# Designing a nanobody against an ABC transporter ATP-binding domain

The target is the ATP-binding domain of a Synechococcales ABC transporter, possibly a manganese transporter.

Target sequence: MESINYQNYRIDAENICVDYNGKVALYDANLRLKPGQICGLVGMNGAGKTTFFNALTGFVNISKGKIRINGESLRSAQKDQTIAYVPQNEGIDSQFPISVWDVVMMGRYGSMNIFRCPRESDVQAVKDAIERVDLTDHLSTPIGNLSGGQRKRTFLARAIAQRASILLLDEPFSGVDIRTEKLISELFIQFKNEGKTILLSTHDMIHVREFCDLVLLINKTVVAYGETSEVFTPENITTTFGGISPDFLFGPES

Starting nanobody, numbered sequentially along the chain: EVQLVESGGGLVQPGGSLRLSCAASGRTDGILAMGWFRQAPGKGRELVASIWASFGETYYPDSVEGRFTISRDNAKRMVYLQMNSLRAEDTAVYYCAAPRVLPNLGIEYYWGQGTQVTVSS

The predicted pose of the binder on its target:
Amino acid sequence: MESINYQNYRIDAENICVDYNGKVALYDANLRLKPGQICGLVGMNGAGKTTFFNALTGFVNISKGKIRINGESLRSAQKDQTIAYVPQNEGIDSQFPISVWDVVMMGRYGSMNIFRCPRESDVQAVKDAIERVDLTDHLSTPIGNLSGGQRKRTFLARAIAQRASILLLDEPFSGVDIRTEKLISELFIQFKNEGKTILLSTHDMIHVREFCDLVLLINKTVVAYGETSEVFTPENITTTFGGISPDFLFGPES
Amino acid sequence: EVQLVESGGGLVQPGGSLRLSCAASGRTDGILAMGWFRQAPGKGRELVASIWASFGETYYPDSVEGRFTISRDNAKRMVYLQMNSLRAEDTAVYYCAAPRVLPNLGIEYYWGQGTQVTVSS
């Protein structure tokens, strides 16, 4: 007789531990997100935020715990390109002048290479993604010639072109002008309506209160996790940042 | 893993021409561009041409613009550098290079072994 104990989490990370040669970077970290949820990952530098992103992308191995993506293994999610990662800074070396089109096409890399033409579906996905971030007039523009906001929008378009159901965003509002901030905000609404799951890191408390349904306060482990209105309180914020560095309580500079 | 092998270097007189070839073997998925770099004795490596999969977009620095042409042959898995109107300052070891885009991090570069081009009377 089968017993169905069913949970429809898109991201289900249970008791995650990561260490680097005996130095603990993350321990007993938990996160459960459903389709259409936006979660803010908040903590000091060195609190495990990047480590948590690296564990969820499979870039580092976990020492304990379990990660399930749509009920499947992390390896299956990687194969299906379910997770798109948008780093804070461009990770692209400028040795090659790379255009907006080329960066966005990287989201389709599993379906093309230098010696094959892109499929029609790849071209259409890239066109749609570039249009959604308002960069249609910049297709051939090298990313080195873009403003910081235009560059951020290019990397968002790459994630859109991947058609991932999960977006991991590292400081998506950092260093952008007001126009780009508004566009990113509108994109988040669209992504949520499409049922996408978003995990973003930020130190901007206004963005956490405005966009995040859930917040995870982290200091190498979970300090607090839940609905933003219930968890994102002065007491929990002080615990997350207290005794380490007061500079995080005052603004964008570390 | 991709392997890049250059050929076509040699000795040529000023004003002459050479055509370099780069054969790519192995897995090329995730490689959306290829290019040519050169390194003269005692100098750093510099990009002299690149070609991109999407538009076939090419790039040349001012020092070689109008004299060098990069092209590709998809069936043969080859990238070529046609060098015309060669000058003494074009003397260098020429390297074929290919960036591979990693799924969630930067770019990994693959390099050939290099081929010598010498321009002298």

Every structure and outcome here is a computed prediction rather than a measurement.

## CDR3 and CDR2

The first step is P99D in CDR3, and predicted affinity falls below that of the starting design, which remains our reference (the best design so far). Neither version docks convincingly, so contacts can't explain the drop.

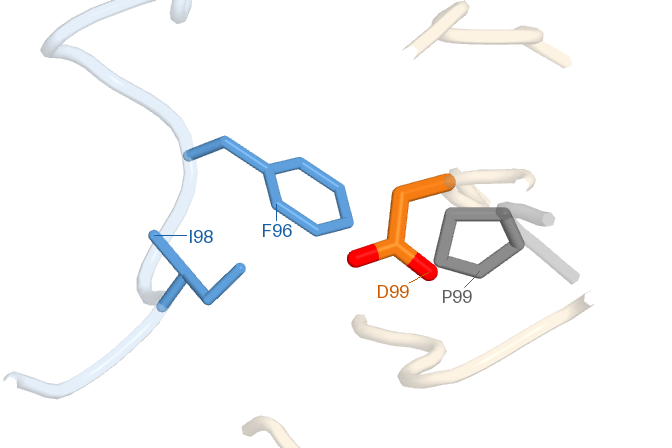
P99D near target F96 and I98, with the old side chain gray, the new one orange and target residues blue. The close-ups each come from a single predicted structure, whose polar contacts are dashed; the text follows the consensus of the predictions, so the two can differ.

Next come F55Y in CDR2 with P99L and L105F in CDR3, and the predicted binding outcome is a large gain. A credible pose appears: Y55 rests on target W101 and V123, L99 on F96, and F105 on M106, G107, Y109 and R158. Burying this largely hydrophobic surface probably helps, though no mutation can take sole credit. All three enter the reference.

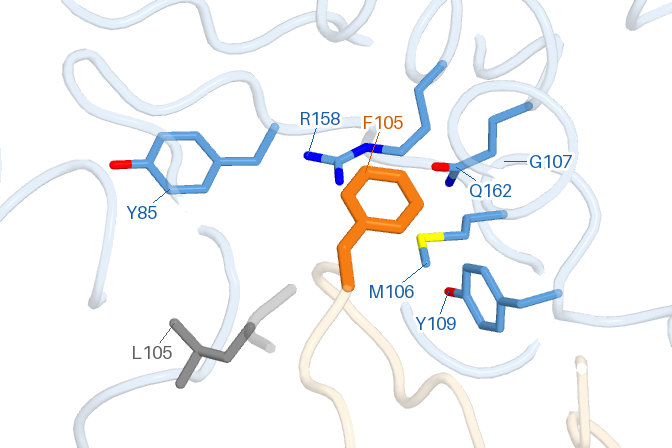
L105F among target M106, G107, Y109 and R158, with the old binder superimposed on the new pose.

The L99E variant is expected to bind far more weakly. Leucine sits against target F96, whereas with glutamate the nanobody finds no reliable pose. Given P99D as well, I infer that a carboxylate is a poor partner for that ring.

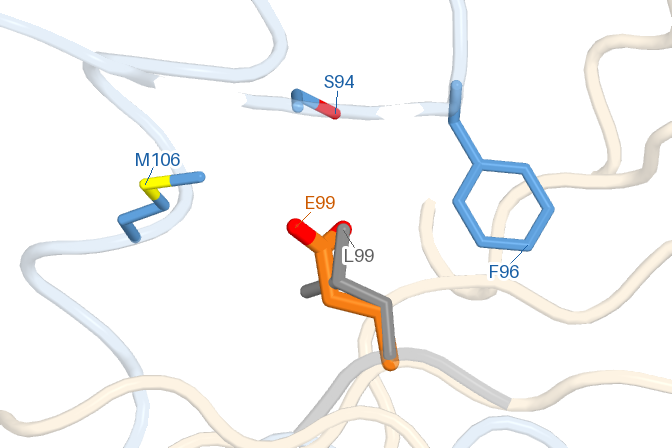
L99E beside target S94, F96 and M106, overlaid on the earlier pose.

## CDR1 and the CDR3 loop

I'd call T28S in CDR1 a loser for predicted binding. Threonine hydrogen-bonds to target N113 and leans on F115; serine touches both but loses the bond. Threonine's methyl group may help aim the hydroxyl, and T28 stays.

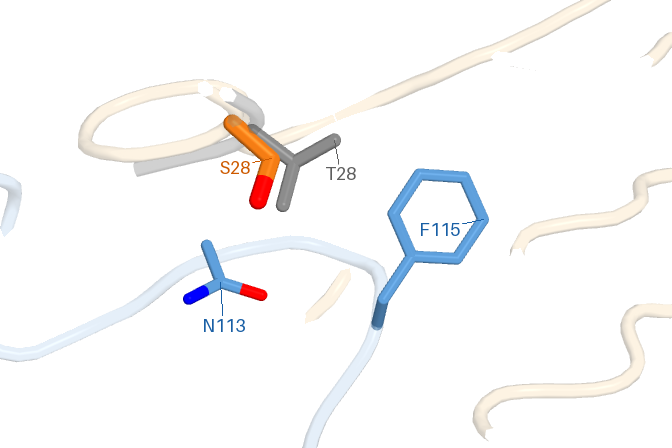
T28S next to target N113 and F115.

N104Y in CDR3 leaves the modelled hold on the target tighter. Asparagine reaches only target T57, while tyrosine also covers F59, I83 and Y85, and binder P103 picks up target Q78. The larger side chain seems to reach an unused nonpolar patch. Y104 joins the reference.

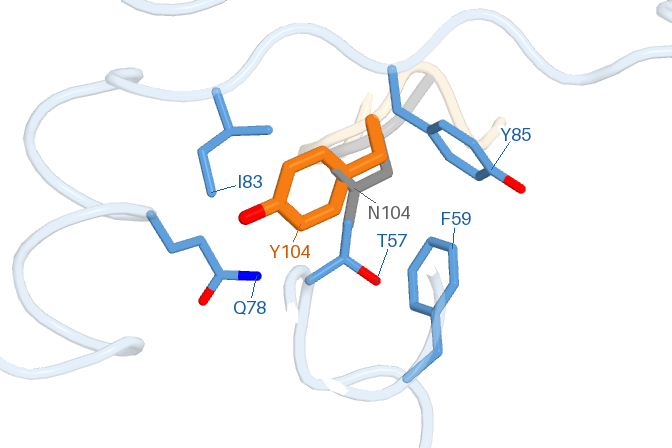
N104Y with target T57, F59, Q78, I83 and Y85.

When L99I and V101A are applied in CDR3, predicted binding weakens. I99 still meets target F96, but A101 keeps only Y109 of valine's target partners, losing M106. Binder L32 comes off target Y109, and F105 trades target G107 and Y109 for Y85, P87 and E90. Either mutation could be disturbing the fit, and neither is kept.

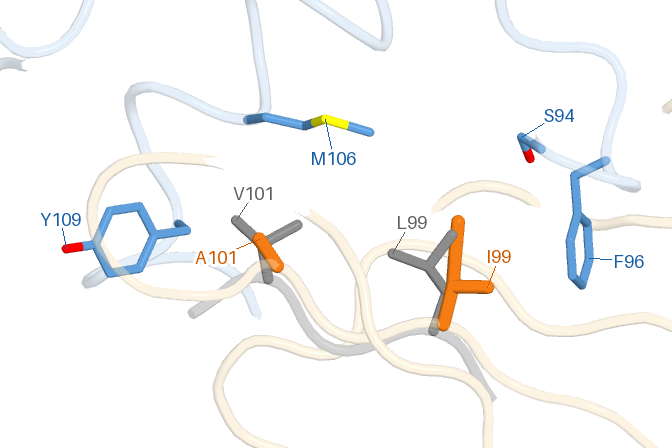
V101A and L99I near target S94, F96, M106 and Y109.

After I31L, S50F and V101L, one in each CDR, computed affinity stands far below the reference. Beforehand, I31 pairs backbones with target I114, S50 touches F96, and V101 lies on M106 and Y109; afterwards there is no trustworthy pose. Phenylalanine may crowd target F96, but this step can't isolate that.

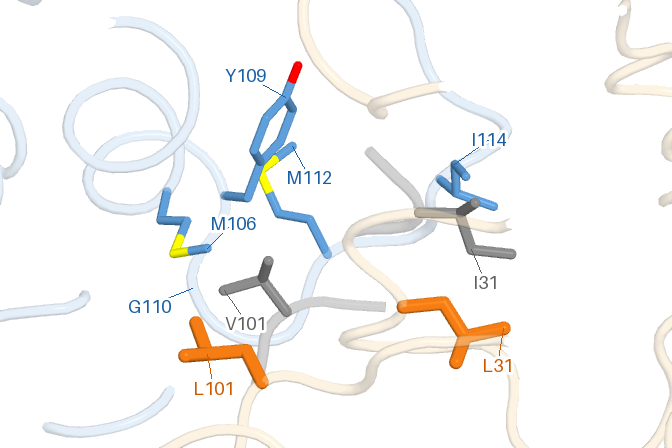
I31L and V101L with target M106, Y109, M112 and I114.

## CDR2 and the far side of CDR3

For E57R in CDR2 with I107L in CDR3, the predicted outcome is a wash. E57 sits near the similarly charged target D102, while arginine forms a salt bridge there and hydrogen-bonds to the P97 backbone. I107 grazes target I92 and M106, and leucine settles onto M106, but binder F105 loses target A159. The chemistry looks attractive, yet the reference doesn't change.

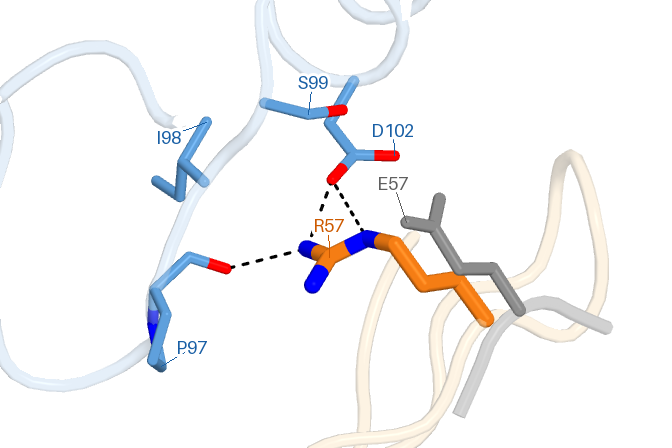
E57R beside target P97, I98, S99 and D102.

All told, the Y55F plus I107L variant is predicted to bind much like the reference, and it isn't adopted. F55 keeps target W101 and adds V123, L107 meets S94 and M106, and binder F105 again loses target A159. The hydroxyl of Y55 appears dispensable.

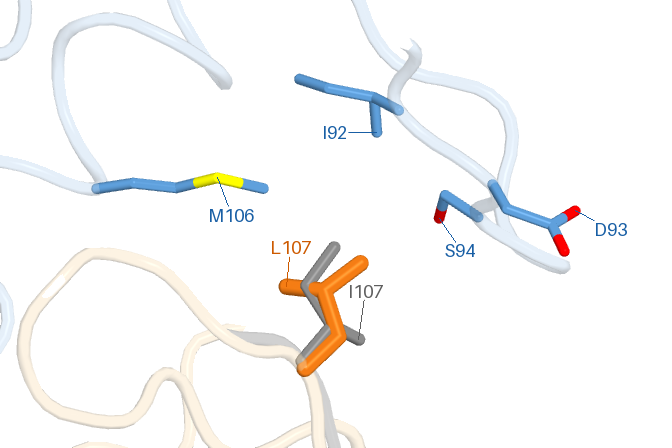
I107L near target I92, D93, S94 and M106.

I'd call E57R paired with G106R a predicted winner. The salt bridge again replaces repulsion at target D102. In CDR3, R106 lies against target F59 where glycine has no steady partner, and binder I107 firms up on target M106. Since the earlier E57R pairing is neutral, I suspect G106R contributes, although neither is tested alone. Both carry forward.

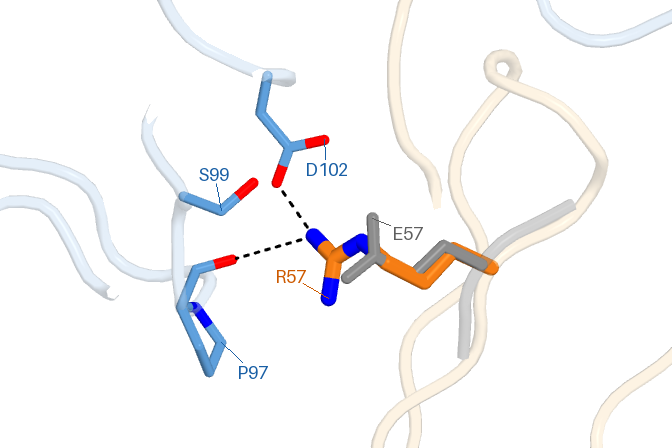
E57R with target P97, S99 and D102.

## CDR1 and its neighbors

D29N in CDR1 leaves the predicted grip about as it was, so D29 stays. Both residues merely brush target M112 and N113, suggesting that the negative charge matters little.

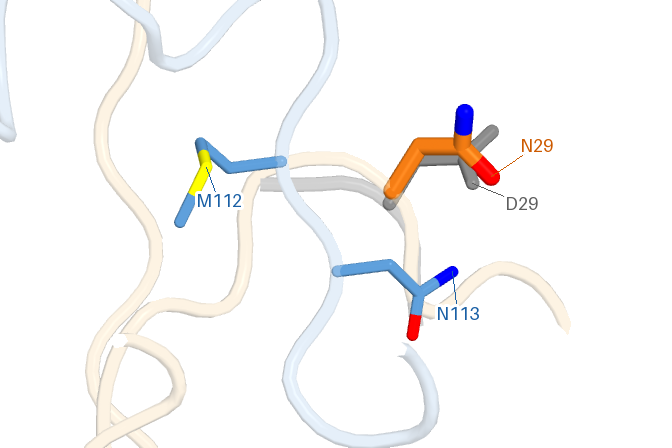
D29N near target M112 and N113.

When D29R and L32F in CDR1 are combined with W52V in CDR2, binding is expected to weaken. R29 only skims target S111 and M112. L32 touches target M105, M106 and M112, whereas F32 meets D102 and M106. W52 covers target F96, I98 and D102, but valine hardly reaches D102.

The pose shifts too: binder Y55 gains target D102 and P118, and Y104 gains Q78, while binder A24 and T28 leave target F115 and the bond to N113 breaks. Losing the broad tryptophan ring is one plausible cause.

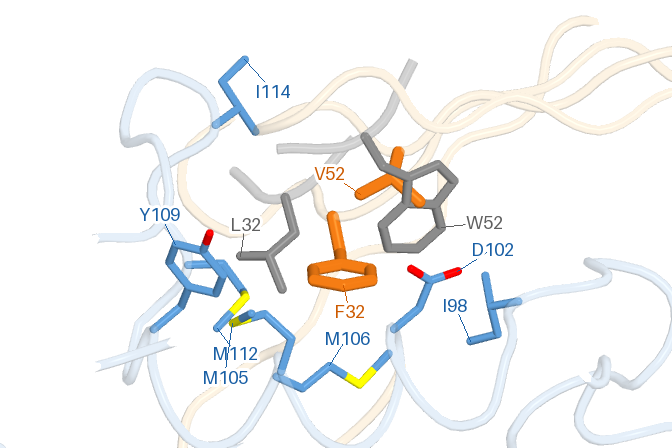
L32F and W52V among target I98, D102, M105, M106 and M112.

## The CDR3 tip and CDR1

Predicted affinity after L102D in CDR3 stands far below the reference. Either residue scarcely touches target Y109, so direct contacts don't explain it. Elsewhere, binder L32, P103 and Y104 lose target M105, Q78 and I83 respectively, although Y104 gains a hydrogen bond to the T57 backbone. Leucine may be supporting the loop's shape.

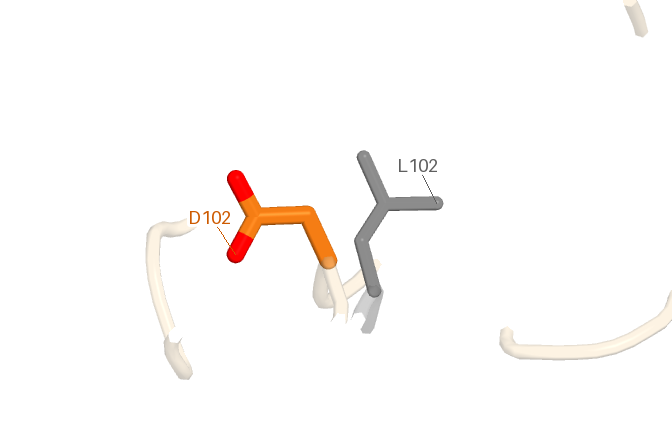
L102D, with no target residue near enough to draw.

For G35E, Y55F and Y104Q, spread over the three CDRs, the computed outcome is a large loss. In the reference, G35 grazes target F96, Y55 touches V123, and Y104 covers T57, I83 and Y85; the variant has no dependable pose. Y55F looks tolerable from its earlier pairing, so I suspect the charge near F96, the lost ring at 104, or both.

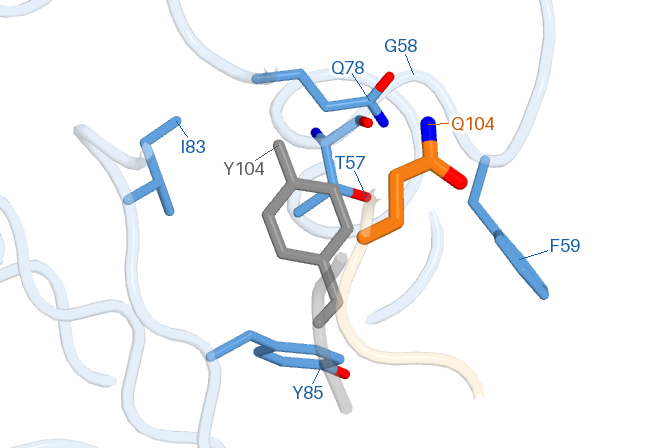
Y104Q with target T57, F59, I83 and Y85, overlaid on the earlier pose.

The I31L plus G35A variant, changed only in CDR1, is predicted to bind more weakly. L31 preserves the packing and backbone hydrogen bond with target I114, A35 presses closer to F96, and binder V101 gains target M112. However, binder S50 loses target F96, and binder Y109 loses its packing on target Q95. Even an extra methyl may displace neighbors here, though I31L could share the blame.

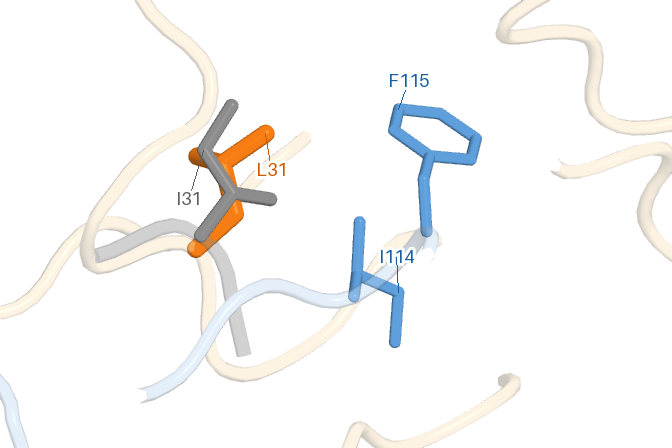
I31L beside target I114 and F115.

I'd call Y104R neutral for predicted binding, and tyrosine stays. Arginine keeps target T57 and Y85, swaps I83 for F59, and hydrogen-bonds to N54 and T57, while binder P103 loses target Q78. Its long chain and polar tip apparently make up for the ring.

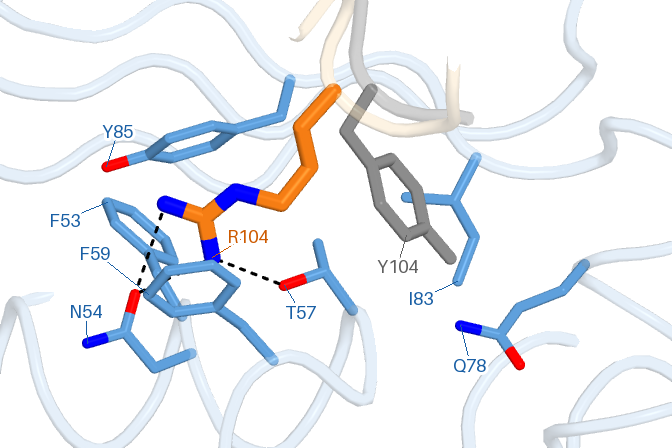
Y104R among target N54, T57, F59, I83 and Y85.

## The whole interface

The best design carries F55Y, E57R, P99L, N104Y, L105F and G106R, and is predicted to bind far better than the start.

Final sequence: EVQLVESGGGLVQPGGSLRLSCAASGRTDGILAMGWFRQAPGKGRELVASIWASYGRTYYPDSVEGRFTISRDNAKRMVYLQMNSLRAEDTAVYYCAALRVLPYFRIEYYWGQGTQVTVSS

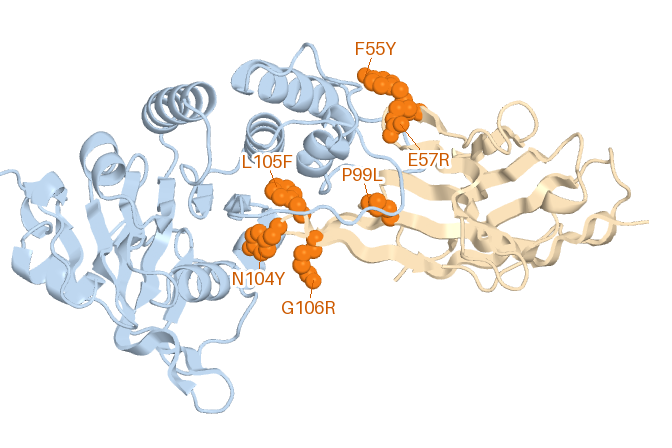
The final complex, with the target pale blue, the binder pale orange and the mutated side chains as orange spheres.

The predictions favor a mostly hydrophobic interface. Binder F37, L47, W52 and L99 surround target F96, with small residues at 35 and 50. Binder L32, V101 and the aromatic F105 cover the area around target M106. Target I114 and F115 are held by packing and hydrogen bonds from CDR1 and the framework, with threonine preferred at binder position 28.

They also favor a side chain at 104 long enough to reach target Y85, whether tyrosine or arginine, and the pairing of R57 at target D102 with R106 at target F59. They argue against acidic residues at 99 and 102 and, less certainly because those mutations come in groups, against enlarging 35 or 50 or shrinking 52 or 101.